Target, an ANTAR domain-containing protein from Mycolicibacterium: MRNDWNPARSDPVFEDAVARARTLHLAEGVLVGLRRCAPENAIAELVSVAGAAGLSTSAVARELVTLVSGAANQGVESAARTVVHEQWGGLIGQGTPVQADNT

Starting binder, a 68-residue minibinder: SFIERIERLKEIVKKASPDKEEEVEEEVEKIKKTIEGMSEKKKERLYDVLLAGLLDGDYEGIVRLLQN

Here is the predicted structure of the unmutated complex.
């Protein structure tokens, strides 16, 4: 039954794409804040990091938002989670601590 | 302005994924032709979806959305 060309009504592909876009914009904002860069530079970094890892940009973006929000240790292990921790963990101060010589 | 935003996004994806340069060019041209008859309001709502599809390399998803 093709009663319209309005994909927003009940198309799960459209709703998934909207959700991915929301996550990508959240990650963009996170990187703008962390790096103090232009929004297009944040997008380019997301795409470049995901492409080098063979991952979708949305998966990397989702894990970045998860890391910043403090929920990363409650998720399932994934390649995207590893990449995000390696790439941005130090910027957020959530990665492995640097050995401190503050005695 | 909308076309300029799509072109800028195209260049970002091409720079980040140079092995997909030809594929990205083809998909952006299809997008530009499909949206020509759409209202500015509809184009603005579609931009986020197109961004997600282009950034994820989900060109089949874009085609399905634009054809329905």
């Amino acid at each position: 039954m093709r009663n319209d060309w309005n994909p927003a009504r009940s198309d799960p592909v459209f709703e998934d794409a909207v959700a991915r876009a929301r996550t990508l914009h959240l990650a963009e904002g996170v990187l703008v804040g962390l790096r103090r860069c232009a929004p297009e530079n944040a997008i380019a970094e997301l795409v470049s990091v995901a492409g080098a890892a063979g991952l979708s940009t949305s998966a990397v973006a989702r894990e970045l938002v998860t890391l910043v929000s403090g929920a990363a240790n409650q998720g399932v292990e994934s390649a995207a989670r590893t990449v995000v921790h390696e790439q941005w963990g130090g910027l957020i101060g959530q990665g492995t601590p640097v050995q401190a010589d503050n005695t | 302005s909308f076309i300029e935003r799509i072109e800028r996004l195209k260049e970002i994806v091409k720079k980040a994924s140079p092995d997909k340069e030809e594929e990205v060019e083809e998909e952006v041209e299809k997008i530009k032709k499909t949206i020509e008859g759409m209202s500015e309001k509809k184009k603005e709502r579609l931009y986020d979806v197109l961004l997600a599809g282009l950034l994820d390399g989900d060109y089949e998803g874009i085609v399905r959305l634009l054809q329905n």

The site was mostly helical, with the target's nonpolar Val13, Phe14, Leu24, Ile43 and Val47 lying alongside its polar Arg20, His25, Glu40 and Ser58. The binder met it through helices 1, 3 and 4. All structures and binding effects here were computed rather than measured, and may be mistaken. Each step was compared with the reference, the best design up to that point.

## Step 1: Leu55 to Phe

The binder's Leu55, in helix 3, rested against the target's Leu24, Ile43, Val47 and Thr57, with a backbone hydrogen bond to Thr57. The takeaway for Phe was that predicted binding deteriorated sharply. No reliable complex emerged, and the contacts did not explain why another nonpolar residue fared so poorly.

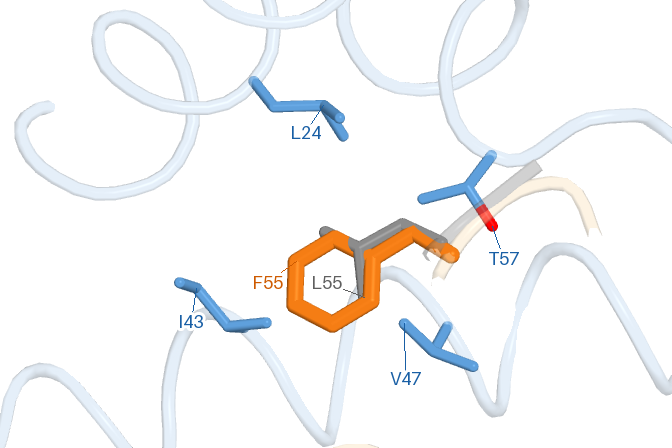
Leu55 to Phe, with the old side chain gray, the new one orange, and the target's Leu24, Ile43, Val47 and Thr57 blue. Dashes in these pictures mark polar contacts in a single prediction; the text goes by what most predictions agree on, which may be fewer bonds.

## Step 2: Ala52 to Thr

Ala52, in binder helix 3, lay against the target's Arg20 and Ala21. With Thr, we expected weaker binding than the reference's. Thr still touched Arg20 and hydrogen-bonded to Ala21's backbone, while the binder's Arg64 gained a salt bridge to the target's Asp11. Those gains may not have offset crowding by a branched side chain.

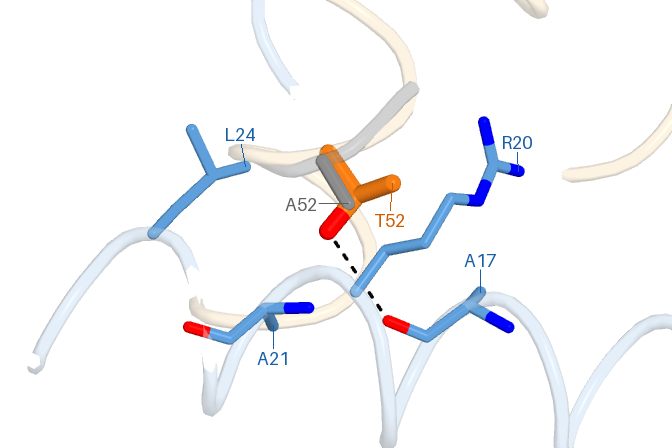
Ala52 to Thr, with the target's Arg20 and Ala21.

## Step 3: Ala16 to Trp

Ala16, in binder helix 1, touched the target's Val47 and Ser48. What Trp did was greatly reduce predicted binding. The binder could not be placed reliably, perhaps because an indole ring could not fit where a methyl group had.

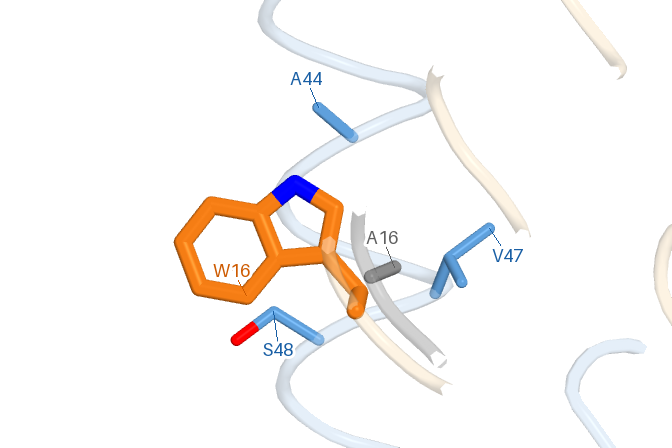
Ala16 to Trp, with the target's Ala44, Val47 and Ser48.

## Step 4: Val49 to Trp

Val49, in binder helix 3, contacted the target's Phe14 and Ala17. Trp lowered modelled affinity steeply and left the binding mode uncertain. The space probably required a compact residue.

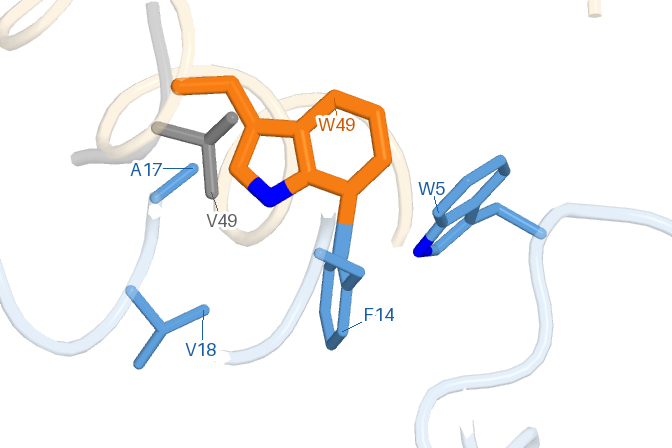
Val49 to Trp, with the target's Phe14, Ala17 and Val18.

## Step 5: Leu55 to Lys, Asp58 to Ile

The binder's Leu55 occupied the nonpolar patch around the target's Leu24, and its loop residue Asp58 formed a salt bridge with the target's Arg20. With Lys and Ile, predicted binding deteriorated badly, and no dependable complex appeared. Burying a charge or losing the bridge could each have been responsible.

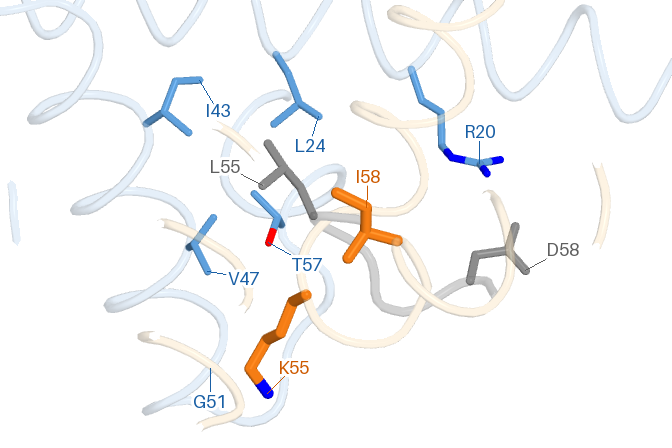
Leu55 to Lys and Asp58 to Ile, with the target's Arg20, Leu24, Ile43 and Val47.

## Step 6: Leu9 to Glu

Leu9, in binder helix 1, only grazed the target's Ile43. For the Glu variant, we expected far weaker binding than the reference's. Its placement was unresolved. So slight a contact hardly explained this, but leucine may have supported the binder's own core.

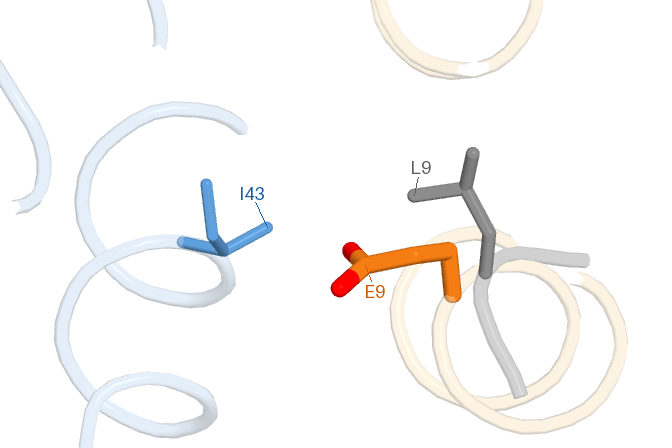
Leu9 to Glu, with the target's Ile43.

## Step 7: Lys42 to Gln, Asp56 to Tyr

In binder helix 3, Lys42 brushed the target's Trp5. The binder's Asp56 formed a salt bridge with Arg20 and hydrogen bonds to Ser58's side chain and the backbone of Thr57 and Ser58. Together, Gln and Tyr cut predicted binding drastically, leaving no credible complex. Losing aspartate's polar network was the likelier cause, though this step could not separate the replacements.

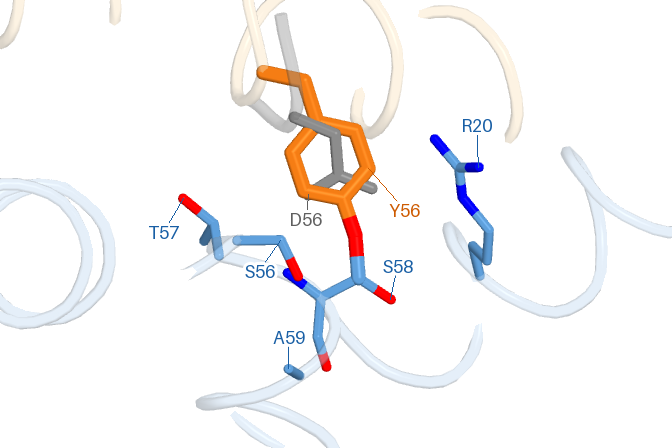
Asp56 to Tyr, with the target's Arg20, Thr57 and Ser58.

## Step 8: Asp56 to Leu

This time the binder's Asp56, partner of the target's Arg20, Thr57 and Ser58, changed alone. Leu lowered computed affinity sharply, with no settled binding mode. Leucine is similar in shape but its side chain cannot accept hydrogen bonds, suggesting that the carboxylate mattered.

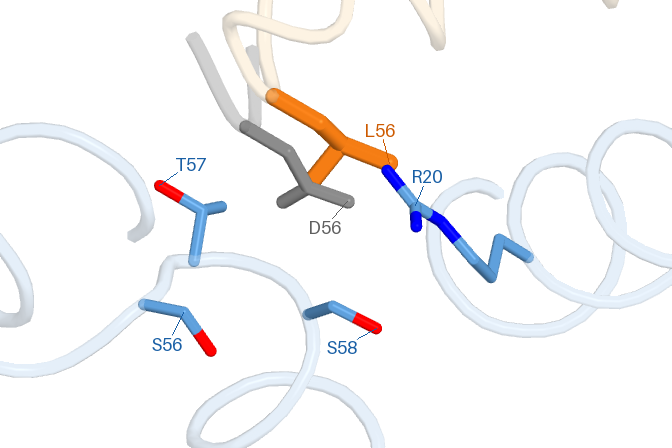
Asp56 to Leu, with the target's Arg20, Thr57 and Ser58.

## Step 9: Lys42 to Met, Gly53 to Asn

In binder helix 3, Lys42 and Gly53 only skimmed the target's Trp5 and Arg20, respectively. With Met and Asn, predicted binding deteriorated severely, and the complex became uncertain. Position 53 may have lacked room for a side chain, but neither replacement was tested alone.

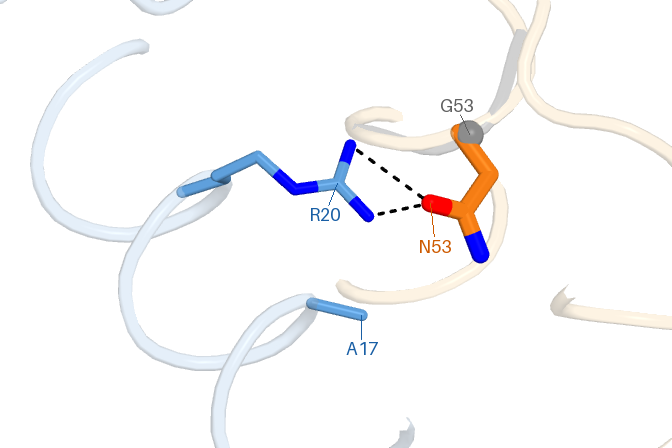
Gly53 to Asn, with the target's Ala17 and Arg20.

## Step 10: Asp48 to Ala, Asn68 to Leu

Asp48, in binder helix 3, hydrogen-bonded to the target's His25, while the binder's terminal Asn68 lightly touched Trp5, Asn6 and Asp11. For the Ala and Leu variant, we expected much weaker binding than the reference's. No trustworthy arrangement emerged, possibly because alanine could not keep the bond to His25.

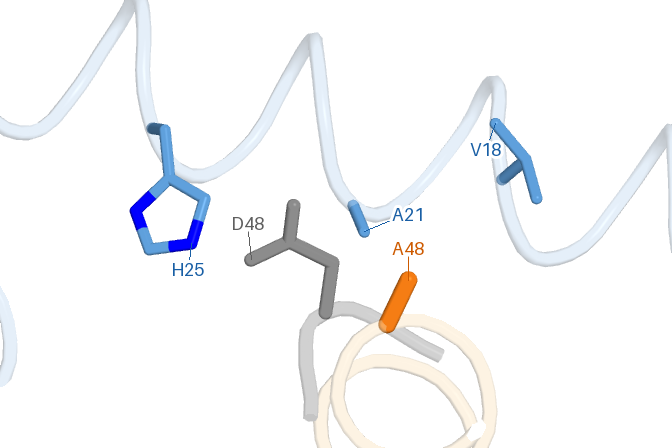
Asp48 to Ala, with the target's Ala21 and His25.

## Step 11: Leu9 to Phe

The binder's Leu9, marginally in contact with the target's Ile43, now became aromatic. Phe reduced predicted binding and left the placement in doubt. The setback was smaller than with Glu, consistent with a position that preferred both nonpolar character and leucine's shape.

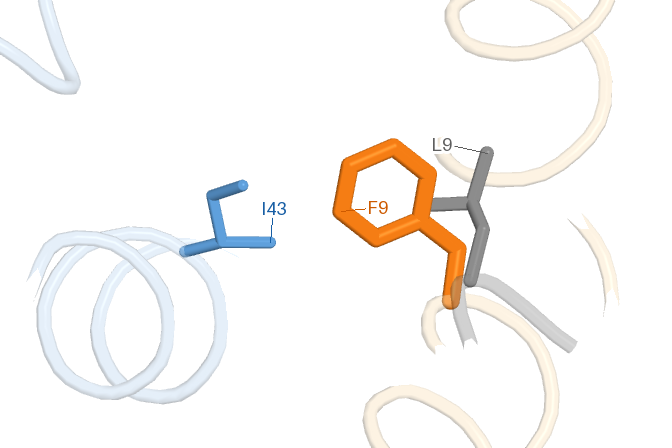
Leu9 to Phe, with the target's Ile43.

## Step 12: Asp48 to Ala, Asp58 to Gln

The binder's Asp48 and Asp58 engaged the target's His25 and Arg20, respectively. Ala and Gln together lowered modelled affinity greatly, giving no reliable complex. Both variants carrying Ala48 had now fared poorly, which implicated the His25 bond without isolating it.

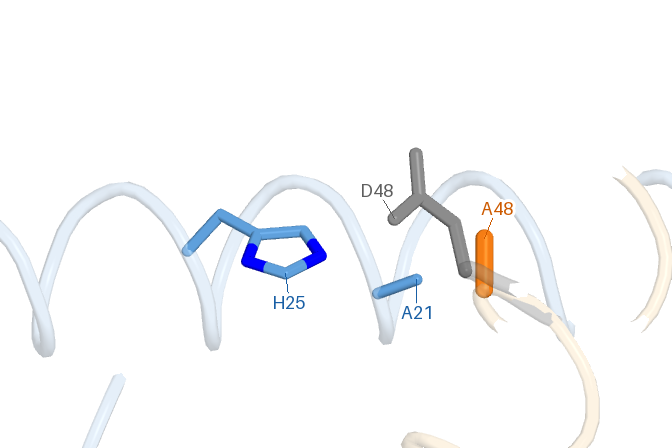
Asp48 to Ala, with the target's Ala21 and His25.

## Step 13: Lys42 to Arg, Leu65 to Ile

The binder's Lys42 grazed the target's Trp5, and its Leu65, in helix 4, lay against Val13 and Phe14. The takeaway for Arg and Ile was a large improvement in predicted binding, and both were carried forward. Arg42 made no lasting target contact, while Ile65 kept leucine's partners. Isoleucine may have fitted more snugly, but the contacts did not explain the gain, and neither replacement could claim it alone.

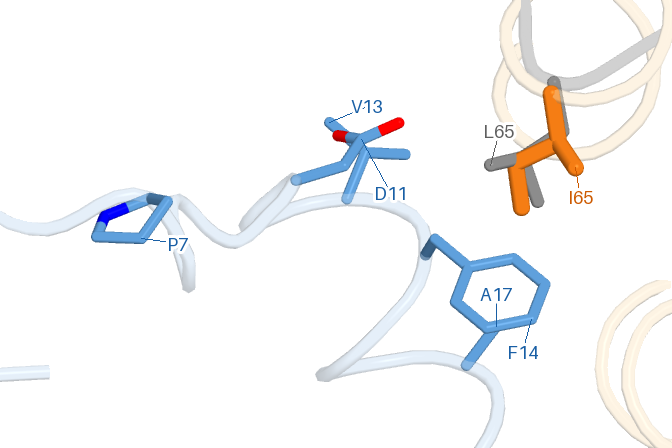
Leu65 to Ile, with the target's Val13, Phe14 and Ala17.

## Step 14: Ala52 to Asp, Arg64 to Met

The binder's Ala52 sat against the target's Arg20 and Ala21, and its Arg64, in helix 4, touched Val13. With Asp and Met, we expected far weaker binding than the new reference's. The complex was unresolved. As with Thr, position 52 may have been overcrowded, though losing arginine could also have contributed.

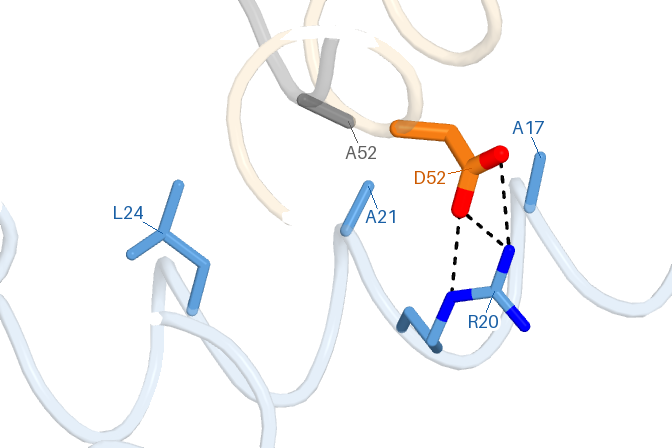
Ala52 to Asp, with the target's Arg20 and Ala21.

## Step 15: Val49 to Pro

The binder's Val49 leaned on the target's Phe14 and Ala17. What Pro did was boost predicted binding, so it joined the reference. Pro kept both partners and added Val18. The binder's Leu46 reached Phe14, and its Ala52 and Ile65 reached Ala17, although Ile65 lost Val13. Proline often disrupts helices, but here its compact ring, unlike bulky Trp, apparently let the surfaces settle together.

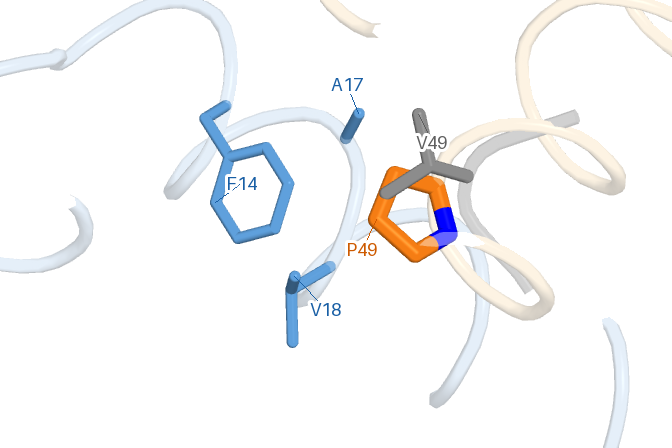
Val49 to Pro, with the target's Phe14, Ala17 and Val18.

## Step 16: Ile65 to Glu

The binder's Ile65 now contacted the target's Phe14 and Ala17. Glu lowered computed affinity steeply. It still touched Phe14 but put a negative charge near the target's Asp11. The binder's Arg64 lost its salt bridge to Asp11 and its contact with Val13, and its Asn68 lost a hydrogen bond to Asp11. Repulsion probably unsettled this edge of the interface.

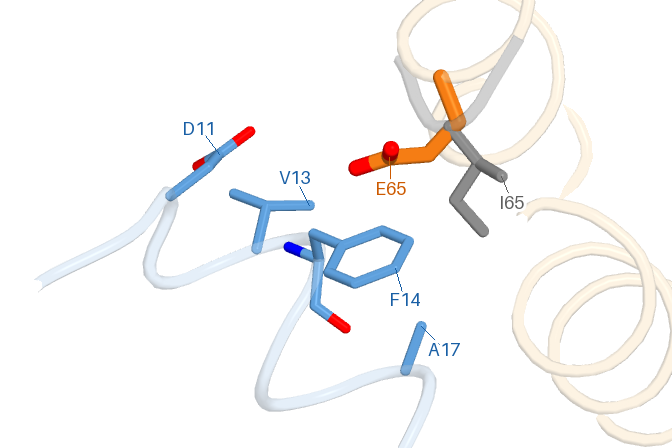
Ile65 to Glu, with the target's Asp11, Phe14 and Ala17.

## Step 17: Arg45 to Trp, Leu55 to Tyr

In binder helix 3, Arg45 rested on the target's Phe14, while Leu55 touched Leu24, Ile43 and Val47 and bonded to Thr57 through the backbone. With Trp and Tyr, predicted binding held about steady, and the reference stayed. Tyr kept leucine's contacts, whereas Trp only grazed Phe14. Elsewhere, gains at the target's Glu40 and Ala21 may have balanced losses at Asp11, Phe14 and Ala17. A ring could therefore fit at position 55 in this background, so size alone did not explain the Phe result.

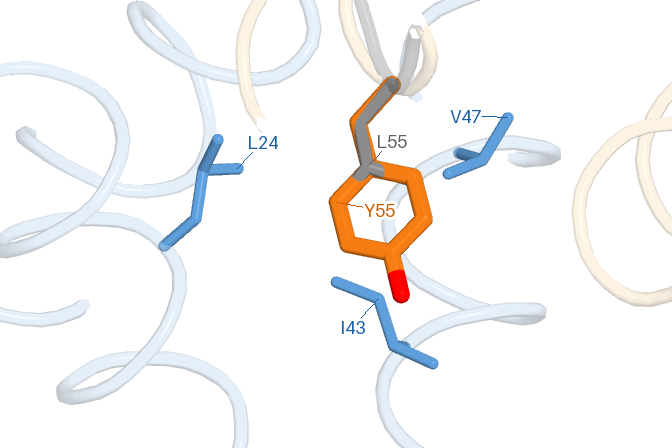
Leu55 to Tyr, with the target's Leu24, Ile43 and Val47.

## The resulting design

The best design came from step 15: SFIERIERLKEIVKKASPDKEEEVEEEVEKIKKTIEGMSEKRKERLYDPLLAGLLDGDYEGIVRILQN

It carried Lys42 to Arg, Val49 to Pro and Leu65 to Ile, and was predicted to bind far better than the start, with a confidently modelled interface.

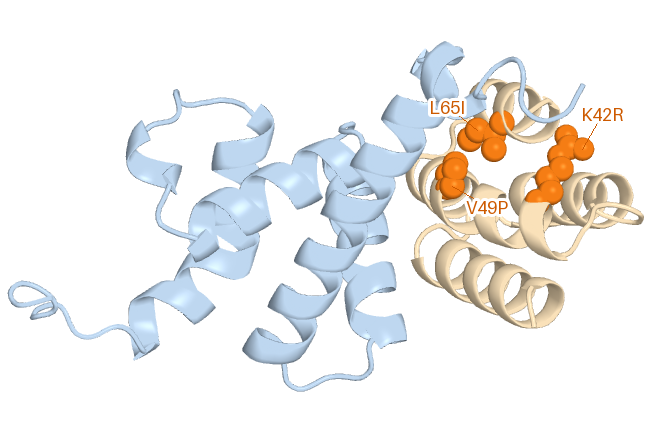
The final complex, with the target pale blue, the binder pale orange and the changed side chains as orange spheres.

## What the target wanted

The predictions favored compact nonpolar binder residues: Pro49 and Ile65 against the target's Phe14 and Ala17, Ala52 against Ala21, and Ala16 against Val47. The binder's Ile12 and Leu55 covered the patch around the target's Ile43, and Leu9 was best retained despite its minimal contact.

Around these, the predictions favored the binder's Asp56 for hydrogen bonds to Thr57 and Ser58 and, less certainly, its Asp48 for His25. The binder's Arg8 and Arg64 complemented the target's Glu40 and Asp11, whereas the starting salt bridges to Arg20 did not persist. The changes to avoid, by these predictions, were added bulk at binder positions 16, 49 and 52, loss of the carboxylate at 56, and negative charge at 9 or 65.